How does a binder cover exposed hydrophobic side chains when charged and polar groups lie right beside them? This site on a Haemophilus sulfurtransferase of the TusA family poses that problem, setting leucine, methionine and proline among lysine, arginine, aspartate and glutamine.

Target sequence: MQTYSLDLTGYRCPMPLLIAKQTFINCSKPSQFCLLLNIESYIDIKQLCKNLAIDILDESQNNQQIRMLLKVNR

Starting minibinder, 79 residues: SKYLELAEKYQDEIEALFGGPASESQFENFAKKVVADDKEVGVELLSDMKDDARLIMSDEKKLAAMLNAFSKVIKEALQ

Backbone model:
Amino acid sequence: MQTYSLDLTGYRCPMPLLIAKQTFINCSKPSQFCLLLNIESYIDIKQLCKNLAIDILDESQNNQQIRMLLKVNR
Amino acid sequence: SKYLELAEKYQDEIEALFGGPASESQFENFAKKVVADDKEVGVELLSDMKDDARLIMSDEKKLAAMLNAFSKVIKEALQ
Repeated sequence: MQTYSLDLTGYRCPMPLLIAKQTFINCSKPSQFCLLLNIESYIDIKQLCKNLAIDILDESQNNQQIRMLLKVNR
Repeated sequence: SKYLELAEKYQDEIEALFGGPASESQFENFAKKVVADDKEVGVELLSDMKDDARLIMSDEKKLAAMLNAFSKVIKEALQ
């Protein structure tokens, strides 16, 4: 199973959502993603995971950034 | 990918349109630029932005303005 890193901290609403959705939709095999987010993007990404039935394996916060480990099942 | 290249090209404008006040004409002008750059990928990006706005945009007047402008531009582009 492939693990990818995706750093979205250079983006504001809705760019993290657009990028993450495009990345996940085009994922052809079961994969893990380690996302790095600004805290203001967290709610949007959680909603995306819920809508796409993506498993959140781990999440942690350091200051104003959140790291999420996601399993995208295809 | 062409999709992400197009989205990143317009990153500042997309972020501004979502993060602050925006009129229907501003949405329309943005949408026209996007489809002029790449019709097929631009239509896909505009469609995704409509879906995302329905999910996250709480300002109903702004949402309606965006949906109306994007739908108009998409329709004209696909004629």

The binder meets the site with helices 1 and 3. Each candidate alters the best design so far, called the incumbent, and is compared with it. All structures and binding outcomes here are computed, not measured.

## Candidate 1

Does p.Gln11Glu/p.Met49Ser leave predicted binding increased, decreased or unchanged? Greatly decreased.

In the starting design, Gln11 rests against target Tyr11 and Met15, and Met49 against target Leu18. The candidate cannot be placed reliably, so a penalty for added charge or lost hydrophobic surface is only an inference. The starting design stays.

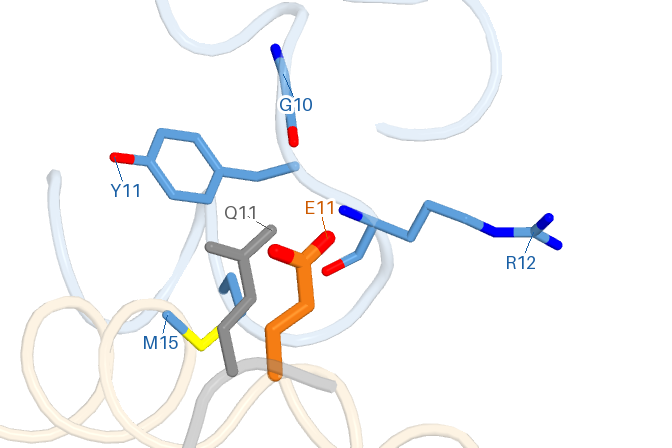
Here p.Gln11Glu is laid onto the earlier design's pose, with the old side chain gray, the new one orange, and target residues including Tyr11, Arg12 and Met15 blue. In every panel, a dashed line is a polar contact in that particular model; the discussion ignores those that don't recur across predictions.

## Candidate 2

Does p.Glu44Lys/p.Ile56Thr give better predicted affinity than the incumbent has? No, much poorer.

Ile56 lies against target Leu17 and Asp44, whereas the smaller, polar threonine only grazes Asp44. Binder position 44 remains peripheral. Lost packing may outweigh a new salt bridge from binder Asp48 to target Lys21, and neither substitution is kept.

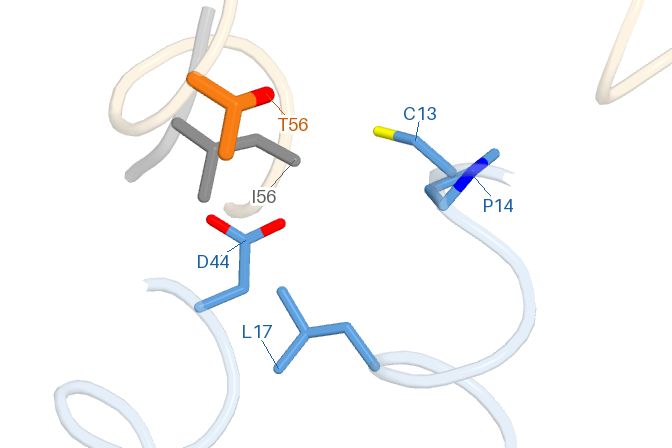
The substitution p.Ile56Thr is shown with target Leu17 and Asp44.

## Candidate 3

Is p.Ala7Leu/p.Leu55Met predicted to favor binding or disfavor it? To favor it.

Ala7 hardly reaches target Met15, but leucine spans Met15, Leu18 and Ile19. Met55 keeps the contact with target Gln47 and adds Leu17. Wider hydrophobic coverage plausibly explains the gain, although binder Leu4 loses its packing. This becomes the incumbent.

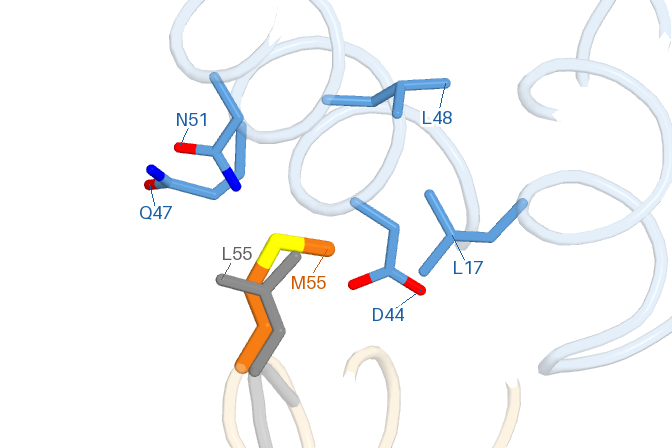
The substitution p.Leu55Met is shown with target Leu17 and Gln47.

## Candidate 4

Is p.Tyr3Phe/p.Leu7Ile/p.Glu15Gln neutral for modelled binding? No, it is strongly detrimental.

Phe3 and Gln15 preserve their predecessors' contacts, but Ile7 loses target Leu18 and Ile19. Branching near the backbone may shorten its reach, and removing a negative charge beside target Arg12 may also cost something. The incumbent stands.

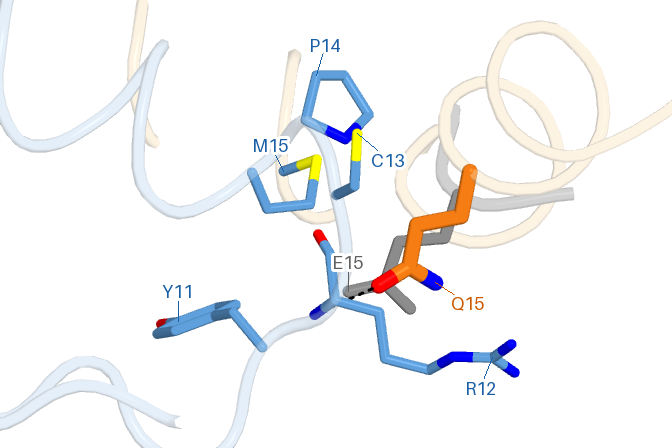
Target Arg12 and Met15 appear beside p.Glu15Gln.

## Candidate 5

What is the predicted binding outcome of p.Tyr3Lys/p.Phe18Leu? A large reduction.

Lys3 adds a hydrogen bond to target Gln22. However, where the Phe18 ring covers target Cys13 and Pro14, leucine reaches only Pro14, and binder Glu15 loses its hydrogen bond to the target Arg12 backbone. A looser fit on this target loop may be responsible. Both substitutions are dropped.

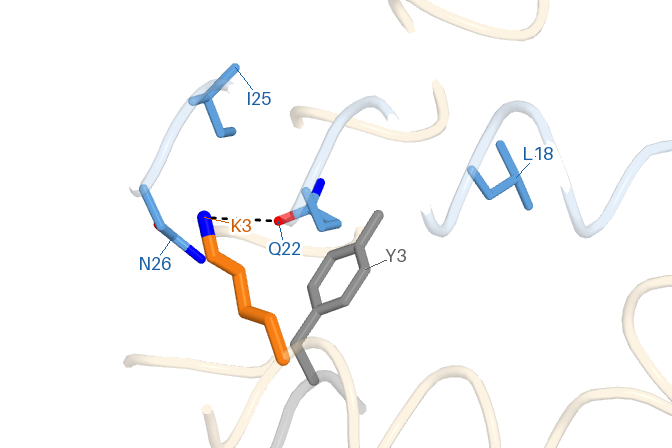
Target Gln22 and its neighbors appear beside p.Tyr3Lys.

## Candidate 6

Is computed binding worse or better with p.Leu7Ala/p.Val41Ala/p.Met55Ile? Far worse.

Ala7 gives up leucine's hydrophobic packing, and Ile55 leaves target Leu17, merely brushing Gln47 and Asn51. Binder position 41 has no stable contact either way. Thinner packing from both helices is the likely cause, and the incumbent remains.

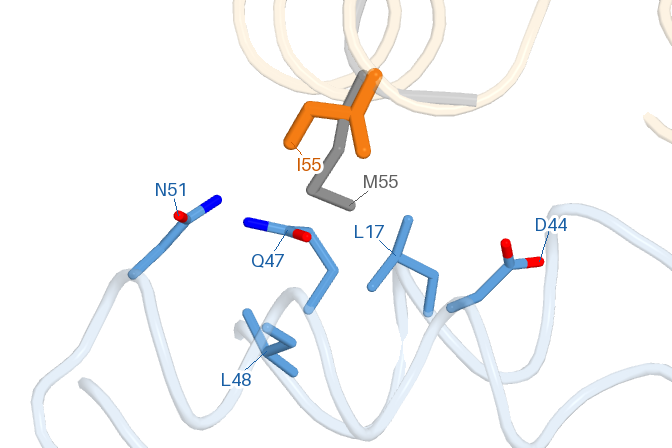
The view shows p.Met55Ile with target Leu17, Gln47 and Asn51.

## Candidate 7

Is predicted binding increased, decreased or unchanged by p.Ile14Leu/p.Asp48Gly? Essentially unchanged.

Leu14 meets target Pro14 and Met15 as isoleucine does. Asp48 only skims target Leu18, Lys21 and Gln22, so glycine may have little to lose there. Neither substitution is carried forward.

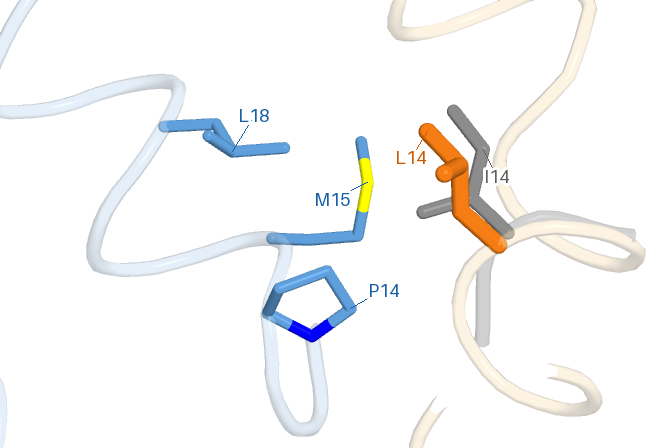
The view shows p.Ile14Leu with target Pro14, Met15 and Leu18.

## Candidate 8

Does p.Glu15Gln/p.Met49Leu/p.Ile56Met improve on the incumbent's expected affinity? No, it is far poorer.

Gln15 and Leu49 retain the existing contacts. Position 56 shifts from target Leu17 toward Cys13 and Pro14, and binder Met55 also loses Leu17. Uncovering that leucine may hurt, as may neutralizing Glu15 beside target Arg12. The incumbent holds.

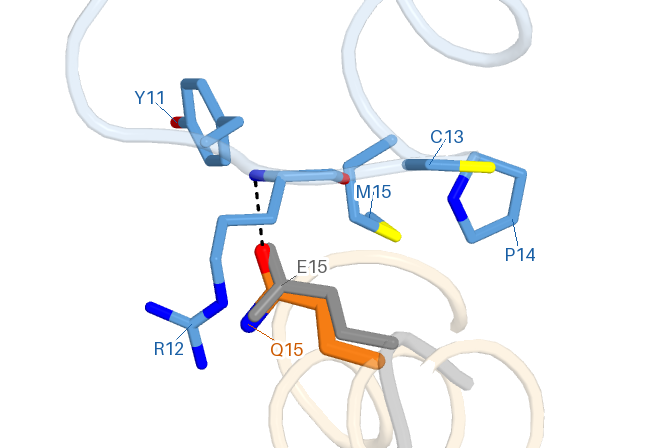
The substitution p.Glu15Gln is drawn with target Tyr11 through Met15.

## Candidate 9

Does p.Gly20Gln/p.Glu44Lys/p.Asp52Ala favor or disfavor modelled binding? It favors it.

Asp52 lies against target Leu17 and forms a salt bridge with Lys21, while alanine just brushes Leu17 and Leu18. Gln20, in a binder loop, makes no lasting contact, and Lys44 is marginal. The contacts do not explain the gain, though avoiding a partly buried carboxylate might. All three substitutions enter the incumbent.

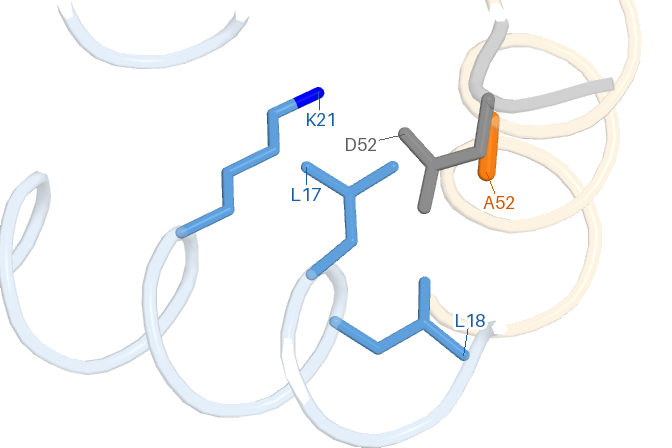
Target Leu17, Leu18 and Lys21 appear beside p.Asp52Ala.

## Candidate 10

Is p.Leu7Ala/p.Phe18Leu/p.Met55His a neutral change for predicted binding? No, it is severely detrimental.

The replaced side chains cover much of the target's hydrophobic surface, including Pro14, Met15 and Leu17. Smaller or more polar replacements presumably cover it poorly, but no trustworthy pose emerges to show this. The candidate is discarded.

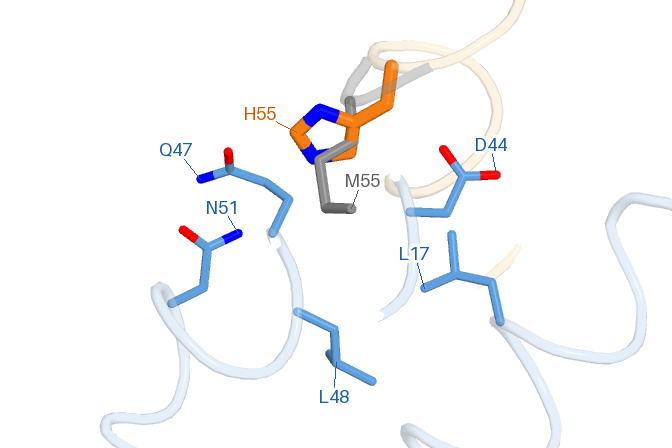
The view shows p.Met55His with target Leu17 and Gln47.

## Candidate 11

What does p.Ala31Gly/p.Glu60Lys do to computed binding? It brings no meaningful shift.

These positions lie in binder helices 2 and 4 and make no consistent target contact before or after, which probably explains the indifference. The incumbent stays.

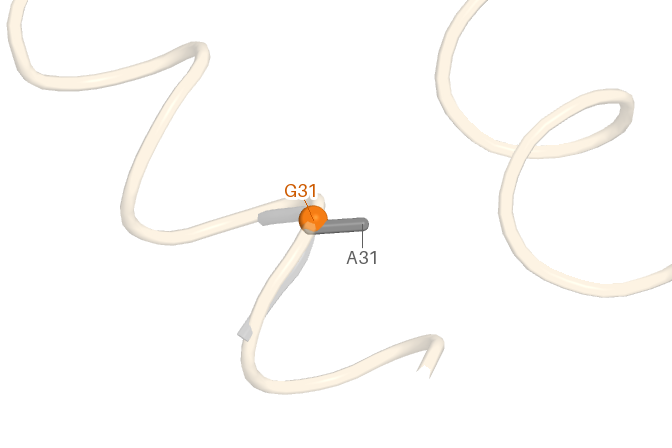
The substitution p.Ala31Gly is shown with no target residue near enough to draw.

## Candidate 12

Is predicted binding worse or better with p.Tyr3Val/p.Gln11Tyr? Neither; it is about the same.

Val3 still meets target Gln22, and the binder's new tyrosine takes over glutamine's contacts with target Tyr11 and Met15. Both positions seem to allow some variety, although a new hydrogen bond from binder Ser1 to target Asn26 could mask a cost. Neither change is kept.

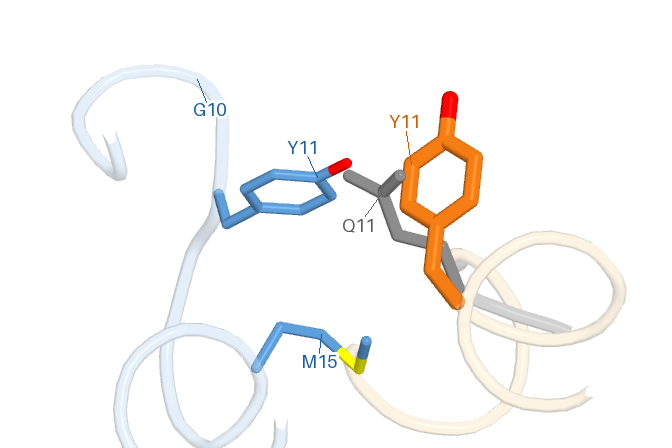
The binder's p.Gln11Tyr appears with target Gly10, Tyr11 and Met15.

## Candidate 13

Does p.Phe18Tyr/p.Met49Ile/p.Ala52Met increase modelled binding, decrease it or leave it unchanged? It decreases it sharply.

Tyr18 and Ile49 keep the same partners, and Met52 sits more fully on target Leu17 and Leu18 than alanine does. Binder Leu7 loses target Ile19, but the contacts hardly account for so large a drop. The incumbent remains.

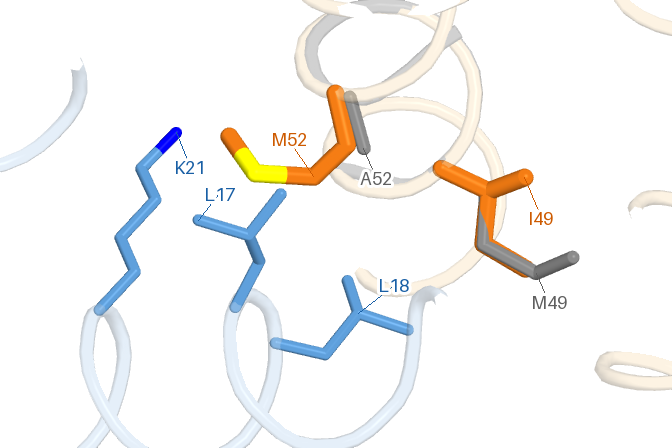
The pair p.Met49Ile/p.Ala52Met is drawn with target Leu17, Leu18 and Lys21.

## Candidate 14

Does p.Leu7Phe/p.Glu15Tyr/p.Lys44Ile offer better predicted affinity than the incumbent? No, much poorer.

Phe7 keeps target Met15 but loses Leu18 and Ile19. Tyr15 lies along the target loop without glutamate's hydrogen bond to the Arg12 backbone, while Ile44 stays marginal. Binder Gln11 also loses its packing, suggesting that the rings disturb the seating of helix 1. Nothing is retained.

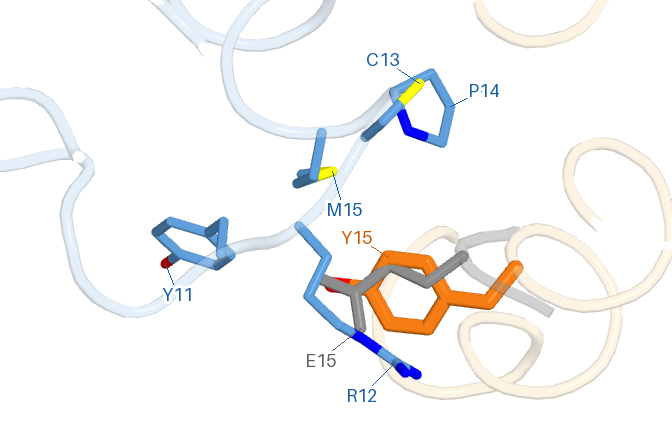
Target Arg12, Cys13 and Pro14 appear beside p.Glu15Tyr.

## Candidate 15

Is p.Glu8Ile/p.Asp48Met/p.Ala52Ile expected to favor binding or disfavor it? To favor it.

Ile8 reaches target Tyr11, where the incumbent's glutamate has no stable contact. Met48 trades a salt bridge to target Lys21 for packing across Leu18, Lys21 and Gln22. Ile52 replaces alanine's light touch with close contact on target Leu17, Leu18 and Lys21.

Lysine has a hydrocarbon stem, so nonpolar neighbors can suit it. The added burial plausibly outweighs the lost salt bridge and the loss of binder Glu15's hydrogen bond to target Arg12. This candidate becomes the incumbent.

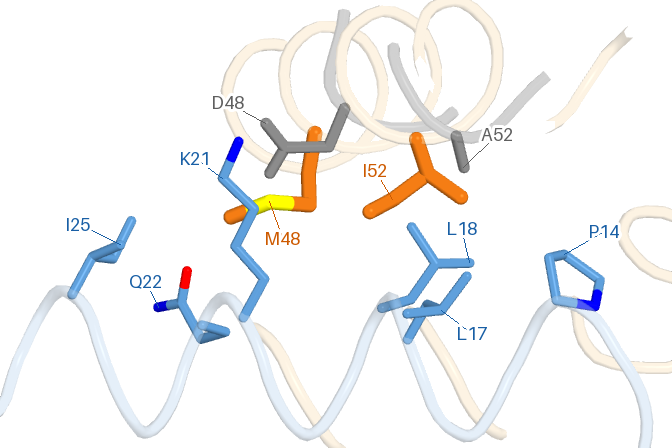
The pair p.Asp48Met/p.Ala52Ile is drawn with target Leu17, Leu18, Lys21 and Gln22.

## Candidate 16

Is p.Met48Asp/p.Met49Leu/p.Ile56Thr neutral for computed binding? No, it is highly detrimental.

Asp48 only skims the surface that methionine covers, and position 56 exchanges target Leu17 for Asp44. Leu49 still meets target Leu18. The shorter polar side chains probably leave these leucines less buried, and the incumbent stands.

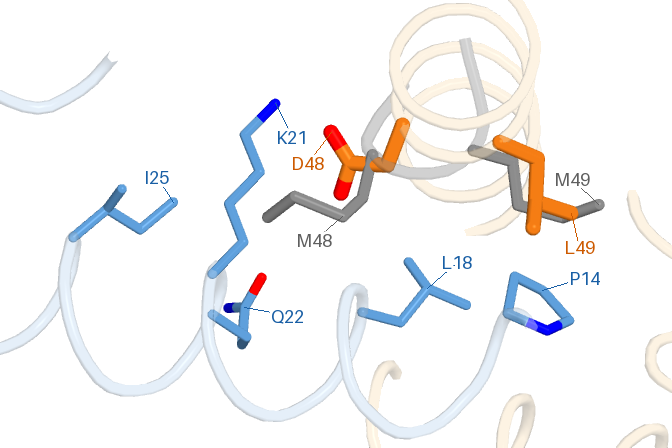
The pair p.Met48Asp/p.Met49Leu is drawn with target Leu18, Lys21 and Gln22.

## Candidate 17

What is the modelled binding outcome of p.Gln11Ile/p.Met49Tyr/p.Met55Trp? A steep reduction.

In the incumbent, Gln11 meets target Tyr11 and Met15, Met49 meets target Leu18, and Met55 fits among target Leu17, Asp44, Gln47 and Leu48. Rigid rings may not fit where flexible methionines do, but the candidate's placement is too uncertain to tell. It is set aside.

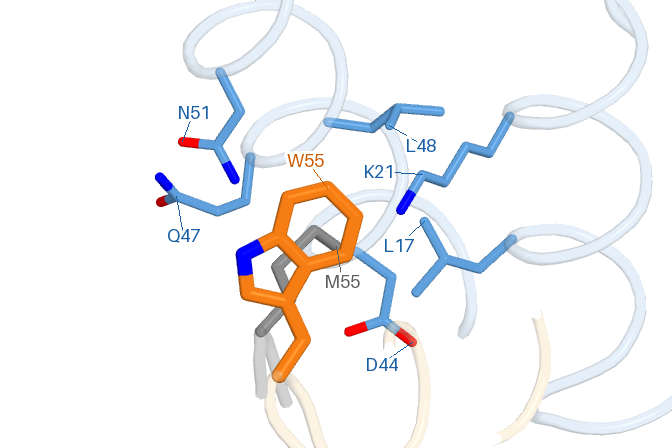
The view shows p.Met55Trp with target Leu17, Asp44, Gln47 and Leu48.

## Candidate 18

Is predicted binding worse or better with p.Gln11Phe/p.Ile56Val? Worse.

Phe11 keeps glutamine's partners, target Tyr11 and Met15, while the shorter Val56 touches target Cys13 instead of Leu17. Every replacement tried for Ile56 loses Leu17, suggesting that this contact matters. The incumbent stays.

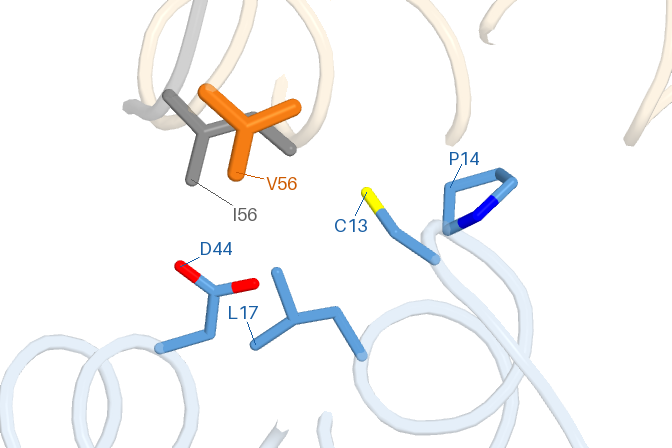
Target Cys13 and Leu17 appear beside p.Ile56Val.

## The resulting design

Candidate 15 is the overall best, with far better predicted binding than the start and a confidently modelled interface. It carries p.Ala7Leu/p.Glu8Ile/p.Gly20Gln/p.Glu44Lys/p.Asp48Met/p.Asp52Ile/p.Leu55Met.

Final sequence: SKYLELLIKYQDEIEALFGQPASESQFENFAKKVVADDKEVGVKLLSMMKDIARMIMSDEKKLAAMLNAFSKVIKEALQ

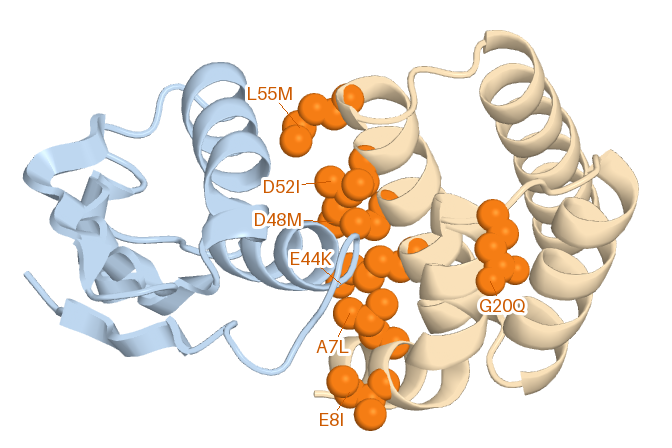
The final complex shows the target in pale blue, the binder in pale orange, and side chains that differ from the start as orange spheres.

## What this target wants

The predictions favor broad, well-fitted hydrophobic coverage of target Met15, Leu17, Leu18 and Ile19. Because every candidate combines substitutions, preferences at single positions remain inferences.

On binder helix 1, they favor Leu7 spanning target Met15, Leu18 and Ile19, with Ile8 on target Tyr11, Glu15 beside target Arg12, and Phe18 on target Pro14. Binder positions 3, 11 and 14 appear to tolerate some alternatives, namely valine, tyrosine and leucine respectively.

On helix 3, they favor flexible methionines at 48 and 49 over target Leu18, and Ile52, Met55 and Ile56 around target Leu17. Binder Asp51 supplies a salt bridge to target Lys21 in the final model, so positions 48 and 52 need not be acidic.

The predictions argue against shrinking Leu7 or making it beta-branched or aromatic, neutralizing Glu15, and replacing Phe18, Met49, Met55 or Ile56. Even conservative hydrophobic swaps appear among the losing candidates, so each side chain seems to need a suitable reach and shape as well as nonpolar character.